An aspartate flanked by glutamates on a helix of the target, a SiaC family regulatory phosphoprotein domain-containing protein from Bacteroidota, marks a site where an acidic surface meets a hydrophobic one. The binder is a nanobody. All structures here are predicted, and all changes in binding are computed from them rather than measured.

The target sequence is: MEKLIIQPTHLTPEIKFSPDENIFTISGMSAPEDVRALYYPVIEWMNKFHEEALNGNFKVFNENNPLIFKIDLNYFNSASAKFLFDILLGLKKVADTGIPSIIEWYYEEDDIDMKEAGEDIAELVEMELKYIIKPSQT

The starting nanobody is: DVQLQASGGGSVQAGGSLRLSCVASQNLSDFFIFGWYRQVPGSQRERVALIMGKYTVYAGSVEGRFTISRDNAKNSIYLQMNNLKPEDSAVYYCRARSDREYWGQGTQVTVSS

Co-folded model of the target and the binder:
């Protein structure tokens, strides 16, 4: 399956999905001027990833080598949140095919709002996230 | 400045119904998650219901009895509470989330046996 690589800008995240390398990362800032232009390719990639998983692909992922998906955003606006929700729903579908998955939600030590945003989204998606503290920059 | 005003609390007998309202000072499209929470004195505030777009989730103790909804035209979030029980007695708070969270003032719900 082809990689998805989206380079960051000042207002948009780096997105790097590479199943062969077990790299699944969304990082930086998400305040795009055109949220659909950024995230529709990501959703399309996730749909294909789910199709490949249904076909029995990606057996390299197992209990000792799970799929690790990292959401490491310093900021996201409300429009981006709706697409992050859809990405997590796509990951839930992939996990439901039998791929062991860990979803990591990063937040700075003093950014309780970011942690709580992850908790709210996780409740609505009905998924468990692993919350990872990173040092705050002062 | 975001303000949320909660109302609709009161006293009701067990088995009764109440509808809580929360009016936002800004367009509801500025937020992505809304919720209702409740607190009994001496306890932590607990989540009752969340809504994001068409998706909802409820605390197990209220599922099937409570319904969260929104009306964008009225900048309002609602909690319809049916078949109320004494254990539903609490102060109820509405919440809205964008890049940060905002809370309304509480509205008291008292359910008598």
């Amino acid at each position: 399956m082809e990689k998805l690589i989206i380079q960051p800008t000042h207002l948009t995240p780096e997105i790097k999905f590479s199943p062969d390398e077990n790299i699944f990362t969304i990082s930086g800032m998400s305040a795009p001027e055109d949220v659909r232009a950024l995230y529709y390719p990501v959703i399309e990639w996730m749909n294909k990833f789910h199709e490949e998983a249904l076909n029995g692909n990606f057996k390299v992922f197992n209990e000792n080598n799970p799929l690790i998906f990292k959401i490491d955003l310093n900021y996201f606006n409300s429009a981006s949140a709706k697409f992050l929700f859809d990405i997590l729903l796509g990951l839930k579908k992939v996990a439901d095919t039998g791929i062991p998955s860990i979803i990591e939600w990063y937040y700075e030590e003093d950014d309780i709002d970011m942690k709580e945003a992850g908790e709210d989204i996780a409740e609505l998606v009905e998924m468990e996230l692993k919350y990872i503290i990173k040092p705050s920059q002062t | 400045d975001v303000q949320l005003q909660a109302s609709g609390g009161g006293s009701v007998q067990a088995g009764g119904s109440l509808r809580l309202s929360c009016v936002a000072s800004q367009n509801l499209s500025d937020f992505f998650i809304f919720g209702w929470y409740r607190q009994v004195p001496g306890s932590q505030r607990e989540r009752v219901a969340l809504i994001m777009g068409k998706y909802t989730v409820y605390a197990g103790s209220v599922e099937g009895r409570f319904t969260i909804s929104r009306d964008n035209a009225k900048n309002s979030i609602y909690l319809q509470m049916n078949n109320l029980k004494p254990e539903d007695s609490a102060v109820y708070y509405c919440r809205a989330r964008s890049d940060r969270e905002y809370w309304g003032q509480g509205t008291q719900v008292t359910v008598s046996s």

Numbering is sequential along each chain. The aspartate, target Asp120, initially pairs with binder Arg95 and Arg97, while binder Phe32, Met52 and Tyr55 cover the neighbouring hydrophobic surface. Each design is made from, and compared with, the best one preceding it, called the reference.

The R100Y variant is predicted to be a worse binder than the reference. In CDR3, Arg100 only grazes target Asp113, and tyrosine finds no lasting contact. Losing a positive charge near an acidic surface may explain the decline.

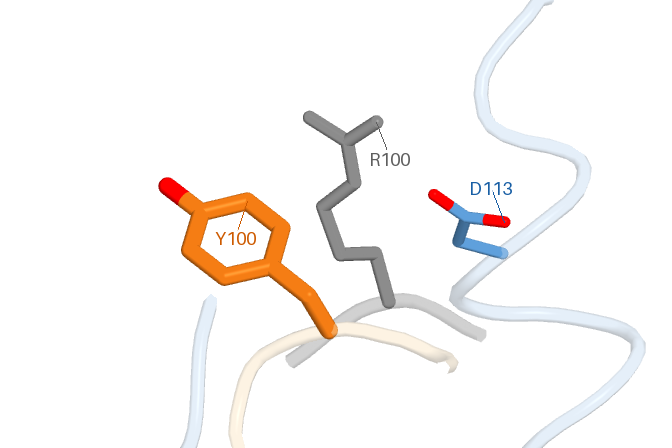
R100Y beside target Asp113, with the old side chain gray, the new one orange and the target blue. The close-ups each come from a single predicted structure, whose polar contacts are dashed; the discussion ignores those that don't recur across predictions.

Together, Y55V and R97N are expected to make the nanobody hold the target far less tightly. Tyr55 in CDR2 rests on target Phe85 and Leu89, while Arg97 in CDR3 forms salt bridges with target Glu116 and Asp120. The mutant cannot be placed reliably, so lost aromatic packing, lost charge or both could be responsible.

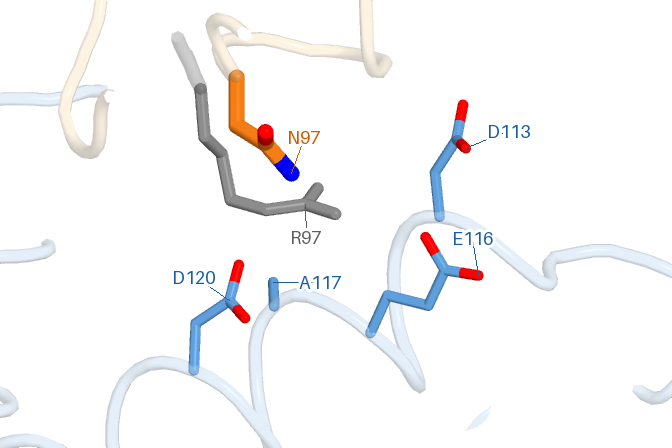
R97N with target Asp113, Glu116, Ala117 and Asp120.

With M52L and V57A in CDR2, modelled binding improves. Leu52 keeps methionine's contacts with target Phe85 and Leu124 but gives up Ala81 and Lys82, and binder Phe32 now reaches that lysine. Ala57 meets target Glu123 as well as Leu124. The more compact pair may let the surfaces settle closer, and this design becomes the reference.

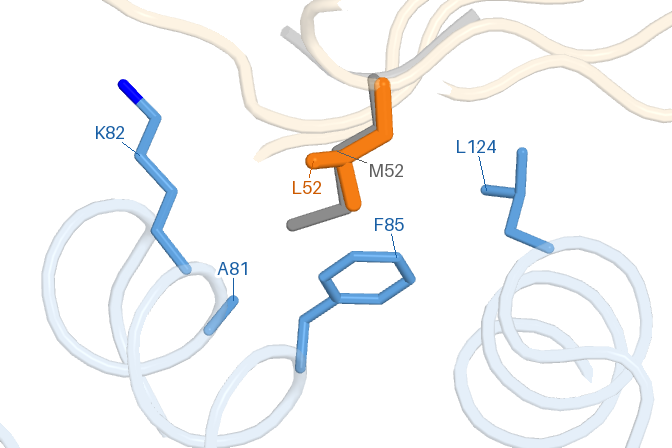
M52L with target Ala81, Lys82, Phe85 and Leu124.

The I33V variant looks, in prediction, like a better binder than the reference. One carbon smaller, this CDR1 residue stays against target Asp120 but leaves Leu124, and binder Arg97 gains a salt bridge to target Asp113. Reduced bulk perhaps eases the approach to the acidic helix. Val33 is carried forward.

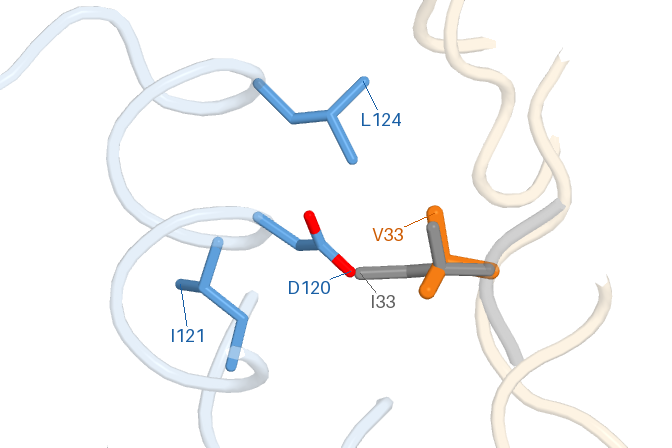
I33V with target Asp120, Ile121 and Leu124.

Put simply, G53D, T56S and E101A tighten the predicted hold. Ala101 removes a CDR3 carboxylate that lay close to target Asp113 and Glu116. In CDR2, Asp53 and Ser56 only brush target Lys82 and Leu124 respectively, and binder Ser29 loses a backbone hydrogen bond to that lysine. Relief of repulsion is a plausible cause, although no mutation is isolated. All three enter the reference.

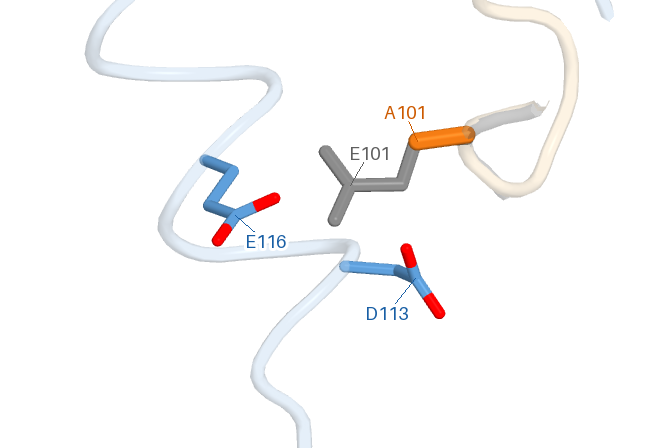
E101A with target Asp113 and Glu116.

For the L50R and D99N variant, computed binding deteriorates sharply. Leu50 in CDR2 lies against target Asp120, Glu123 and Leu124; arginine pairs with both acids but abandons the leucine. Binder Phe32 also loses target Lys82, and binder Arg97 its bridge to Asp113. Asn99 in CDR3 still meets target Tyr75. The new salt bridges apparently fail to offset these disturbances.

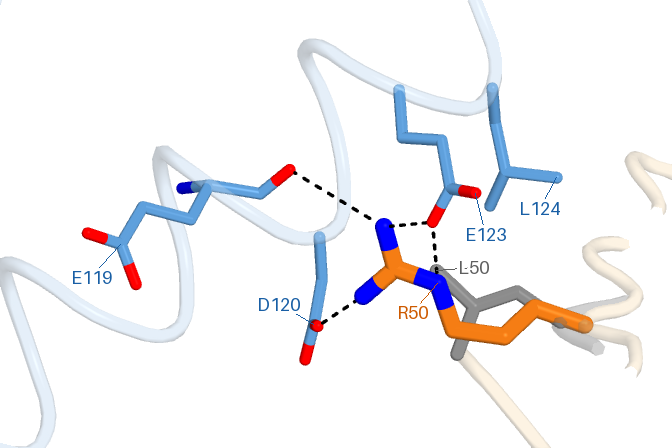
L50R with target Glu119, Asp120, Glu123 and Leu124.

The design carrying S29R, S56Y and S98Y is modelled as a worse binder than the reference. Arg29 in CDR1 makes a backbone hydrogen bond to target Lys82, Tyr98 in CDR3 leans on target Ser78, and Tyr56 remains peripheral. Binder Asp99, however, leaves target Tyr75, suggesting that added bulk shifts CDR3.

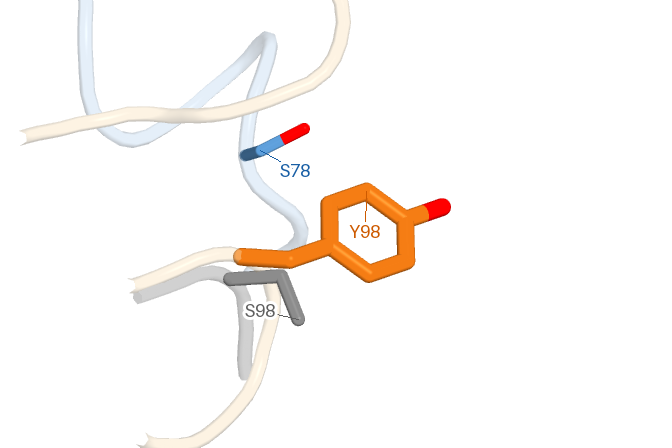
S98Y with target Ser78.

S56L is predicted to leave the nanobody sticking about as before. Serine and leucine alike merely skim target Leu124, so the extra hydrophobic surface probably goes unused. The reference keeps serine.

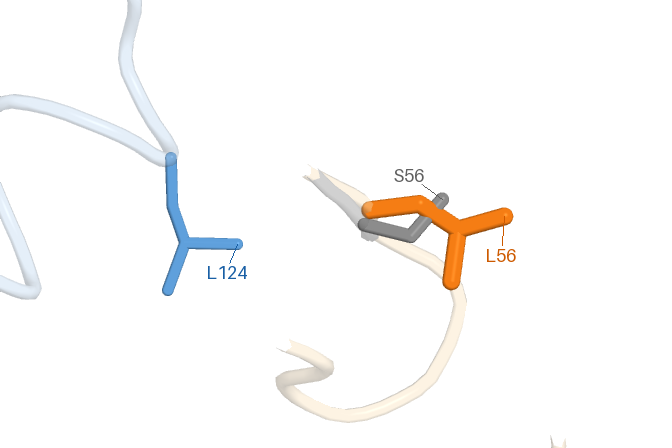
S56L with target Leu124.

With F32L and R97K, expected binding falls steeply. Phe32 in CDR1 spans target Phe76, Ser78, Ala81, Lys82 and Ile121, whereas leucine reaches only Ala81. Lys97 keeps the salt bridge to target Asp113 but not those to Glu116 and Asp120. New bridges from binder Asp53 and Arg95 seemingly cannot replace a broad ring and a guanidinium group able to engage several acids.

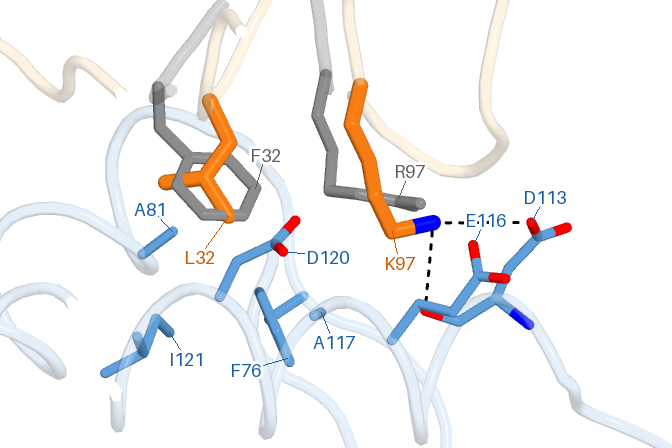
R97K and F32L with target Phe76, Ala81, Asp113, Glu116, Asp120 and Ile121.

The Y55F variant appears neither better nor worse than the reference in predicted binding. Phenylalanine covers target Phe85 and Leu89 as tyrosine does, implying that the hydroxyl adds little. Tyr55 stays.

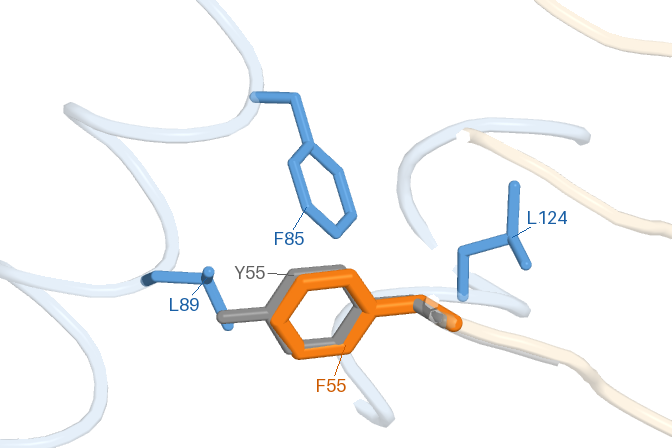
Y55F with target Phe85, Leu89 and Leu124.

Combining L50R, S56L and R100A greatly loosens the modelled grip. Arg50 again trades target Leu124 for salt bridges, while binder Arg97 loses its bridge to target Asp113 and binder Asp99 leaves Tyr75. Leu56 and Ala100 make little or no contact. Since S56L alone is neutral, suspicion falls on Arg50, though removing the charge of Arg100 may contribute.

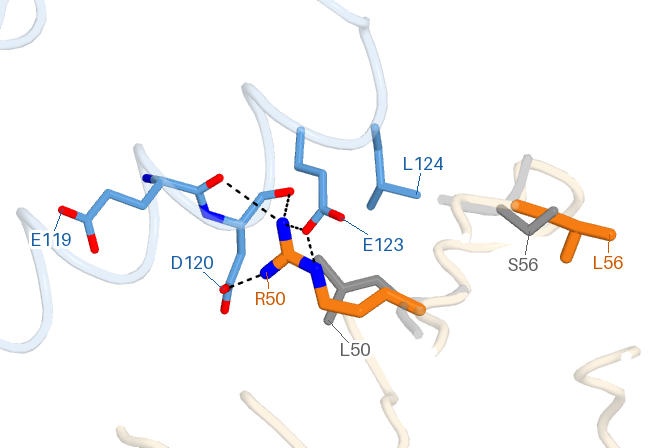
L50R and S56L with target Glu119, Asp120, Glu123 and Leu124.

For the S56T and A101S variant, predicted binding persists essentially unchanged, and neither mutation is kept. Thr56 lightly touches target Leu124, and Ser101 is similarly marginal to target Asp113 and Glu116. This fits the idea that the earlier gain owes more to removing the glutamate than to the choice at position 56.

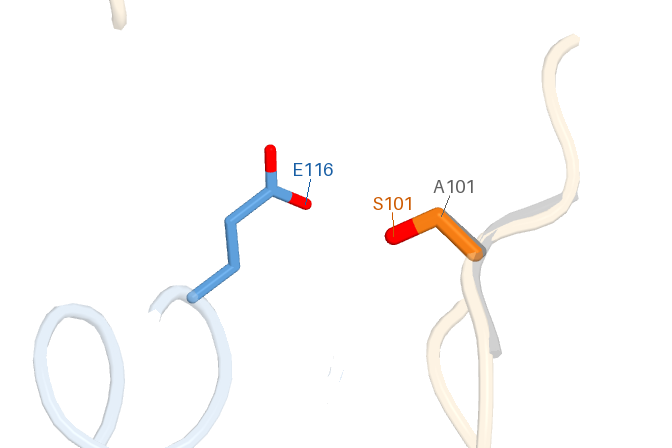
A101S with target Glu116.

The S29L variant is computed to bind about as well as the reference, which stands. Either side chain sits at the fringe of target Lys82, where leucine presumably has little to bury itself against.

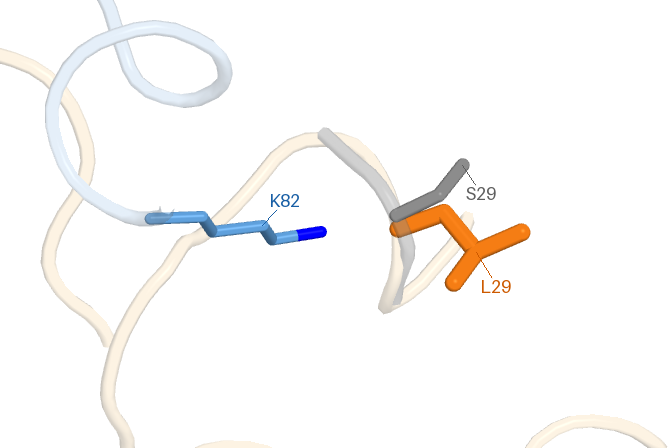
S29L with target Lys82.

F32L and L50I together are expected to make the nanobody stick less tightly. Leu32 retains target Ala81 and Lys82 but loses Phe76, Ser78 and Ile121, while Ile50 loses target Glu123. The missing ring is again a likely cost, although the altered branching at position 50 may also matter.

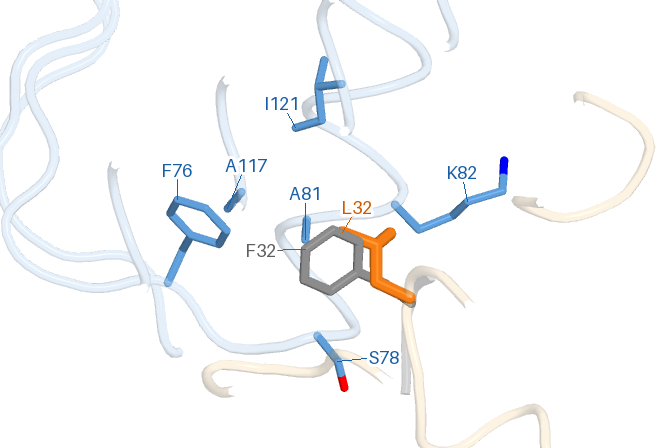
F32L with target Phe76, Ser78, Ala81, Lys82, Ala117 and Ile121.

With L50F and D53F, modelled binding weakens greatly. Phe50 no longer meets target Asp120, while Phe53 spreads over target Ala81, Lys82 and Phe85. Neighbouring contacts rearrange: some form, but binder Phe32, Tyr55 and Ala57 lose target Lys82, Leu89 and Glu123 respectively. The added rings may crowd an already fitted surface.

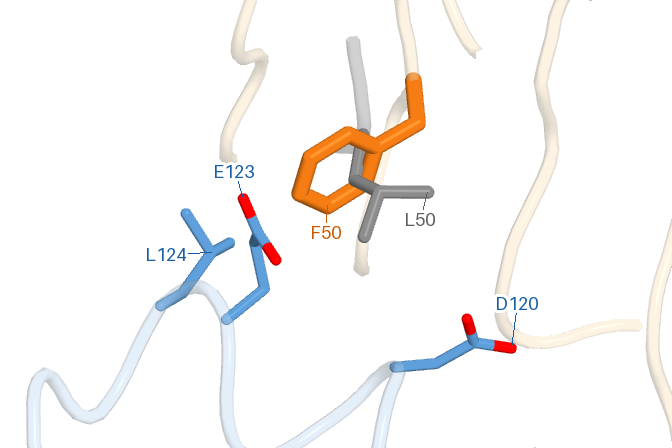
L50F with target Asp120, Glu123 and Leu124.

The L50F and D99N variant is predicted to be a far worse binder than the reference. Here binder Phe50 and Ala57 both lose target Glu123, and binder Arg97 loses its bridge to Asp113. Asn99 preserves the contact with target Tyr75, which points toward bulk at position 50, though D99N is never tested alone.

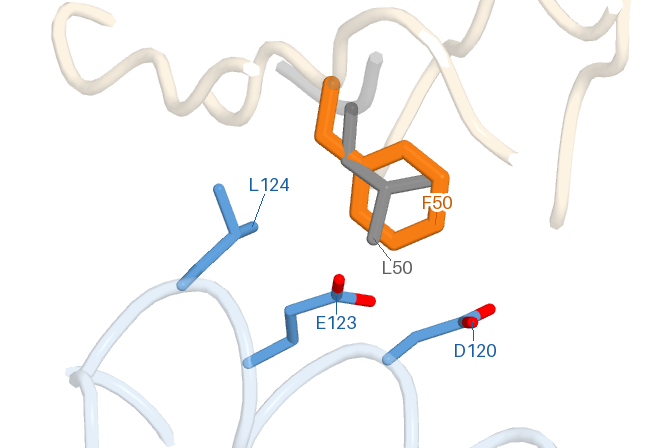
L50F beside target Asp120, Glu123 and Leu124.

S29G and Y55G loosen the computed hold on the target. Gly29 remains marginal to target Lys82, but Gly55 leaves target Phe85 and Leu89 uncovered. A new salt bridge from binder Asp53 to that lysine apparently cannot compensate, and the glycines may also make the loops more flexible.

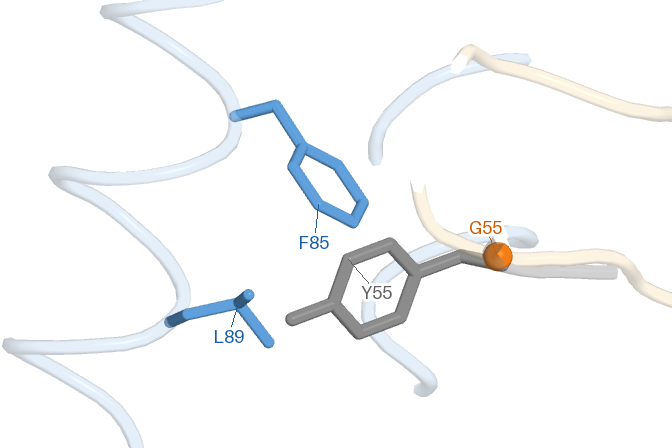
Y55G with target Phe85 and Leu89.

The best design overall carries I33V, M52L, G53D, T56S, V57A and E101A. It is predicted to bind far better than the starting nanobody, with a confidently modelled interface.

Its sequence is: DVQLQASGGGSVQAGGSLRLSCVASQNLSDFFVFGWYRQVPGSQRERVALILDKYSAYAGSVEGRFTISRDNAKNSIYLQMNNLKPEDSAVYYCRARSDRAYWGQGTQVTVSS

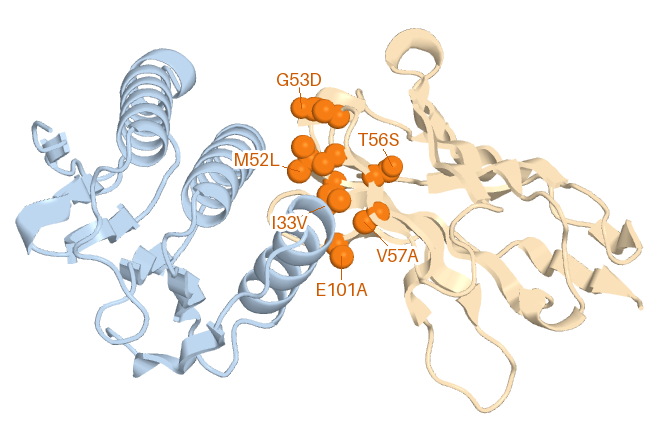
The final complex, with the target pale blue, the binder pale orange and the side chains that differ from the start as orange spheres.

The predictions favor a binder that answers each half of this site in kind. The target's Asp113, Glu116, Asp120 and Glu123 are met by arginines at framework position 47 and CDR3 positions 95 and 97, with Arg100 retained nearby and a small neutral residue at 101. The hydrophobic half suits aromatic rings at binder positions 32 and 55, with compact aliphatic side chains at 33, 52 and 57, while binder Asp30 and Asp99 hold the edge at target Ser78 and Tyr75. Binder position 50 appears best left as leucine, since every design replacing it fares worse, albeit always alongside other mutations. Positions 29 and 56 accept leucine without gain. The changes to avoid are removing the rings or the CDR3 arginines, placing an acid at 101, and forcing bulk or charge into position 50, even when new contacts result.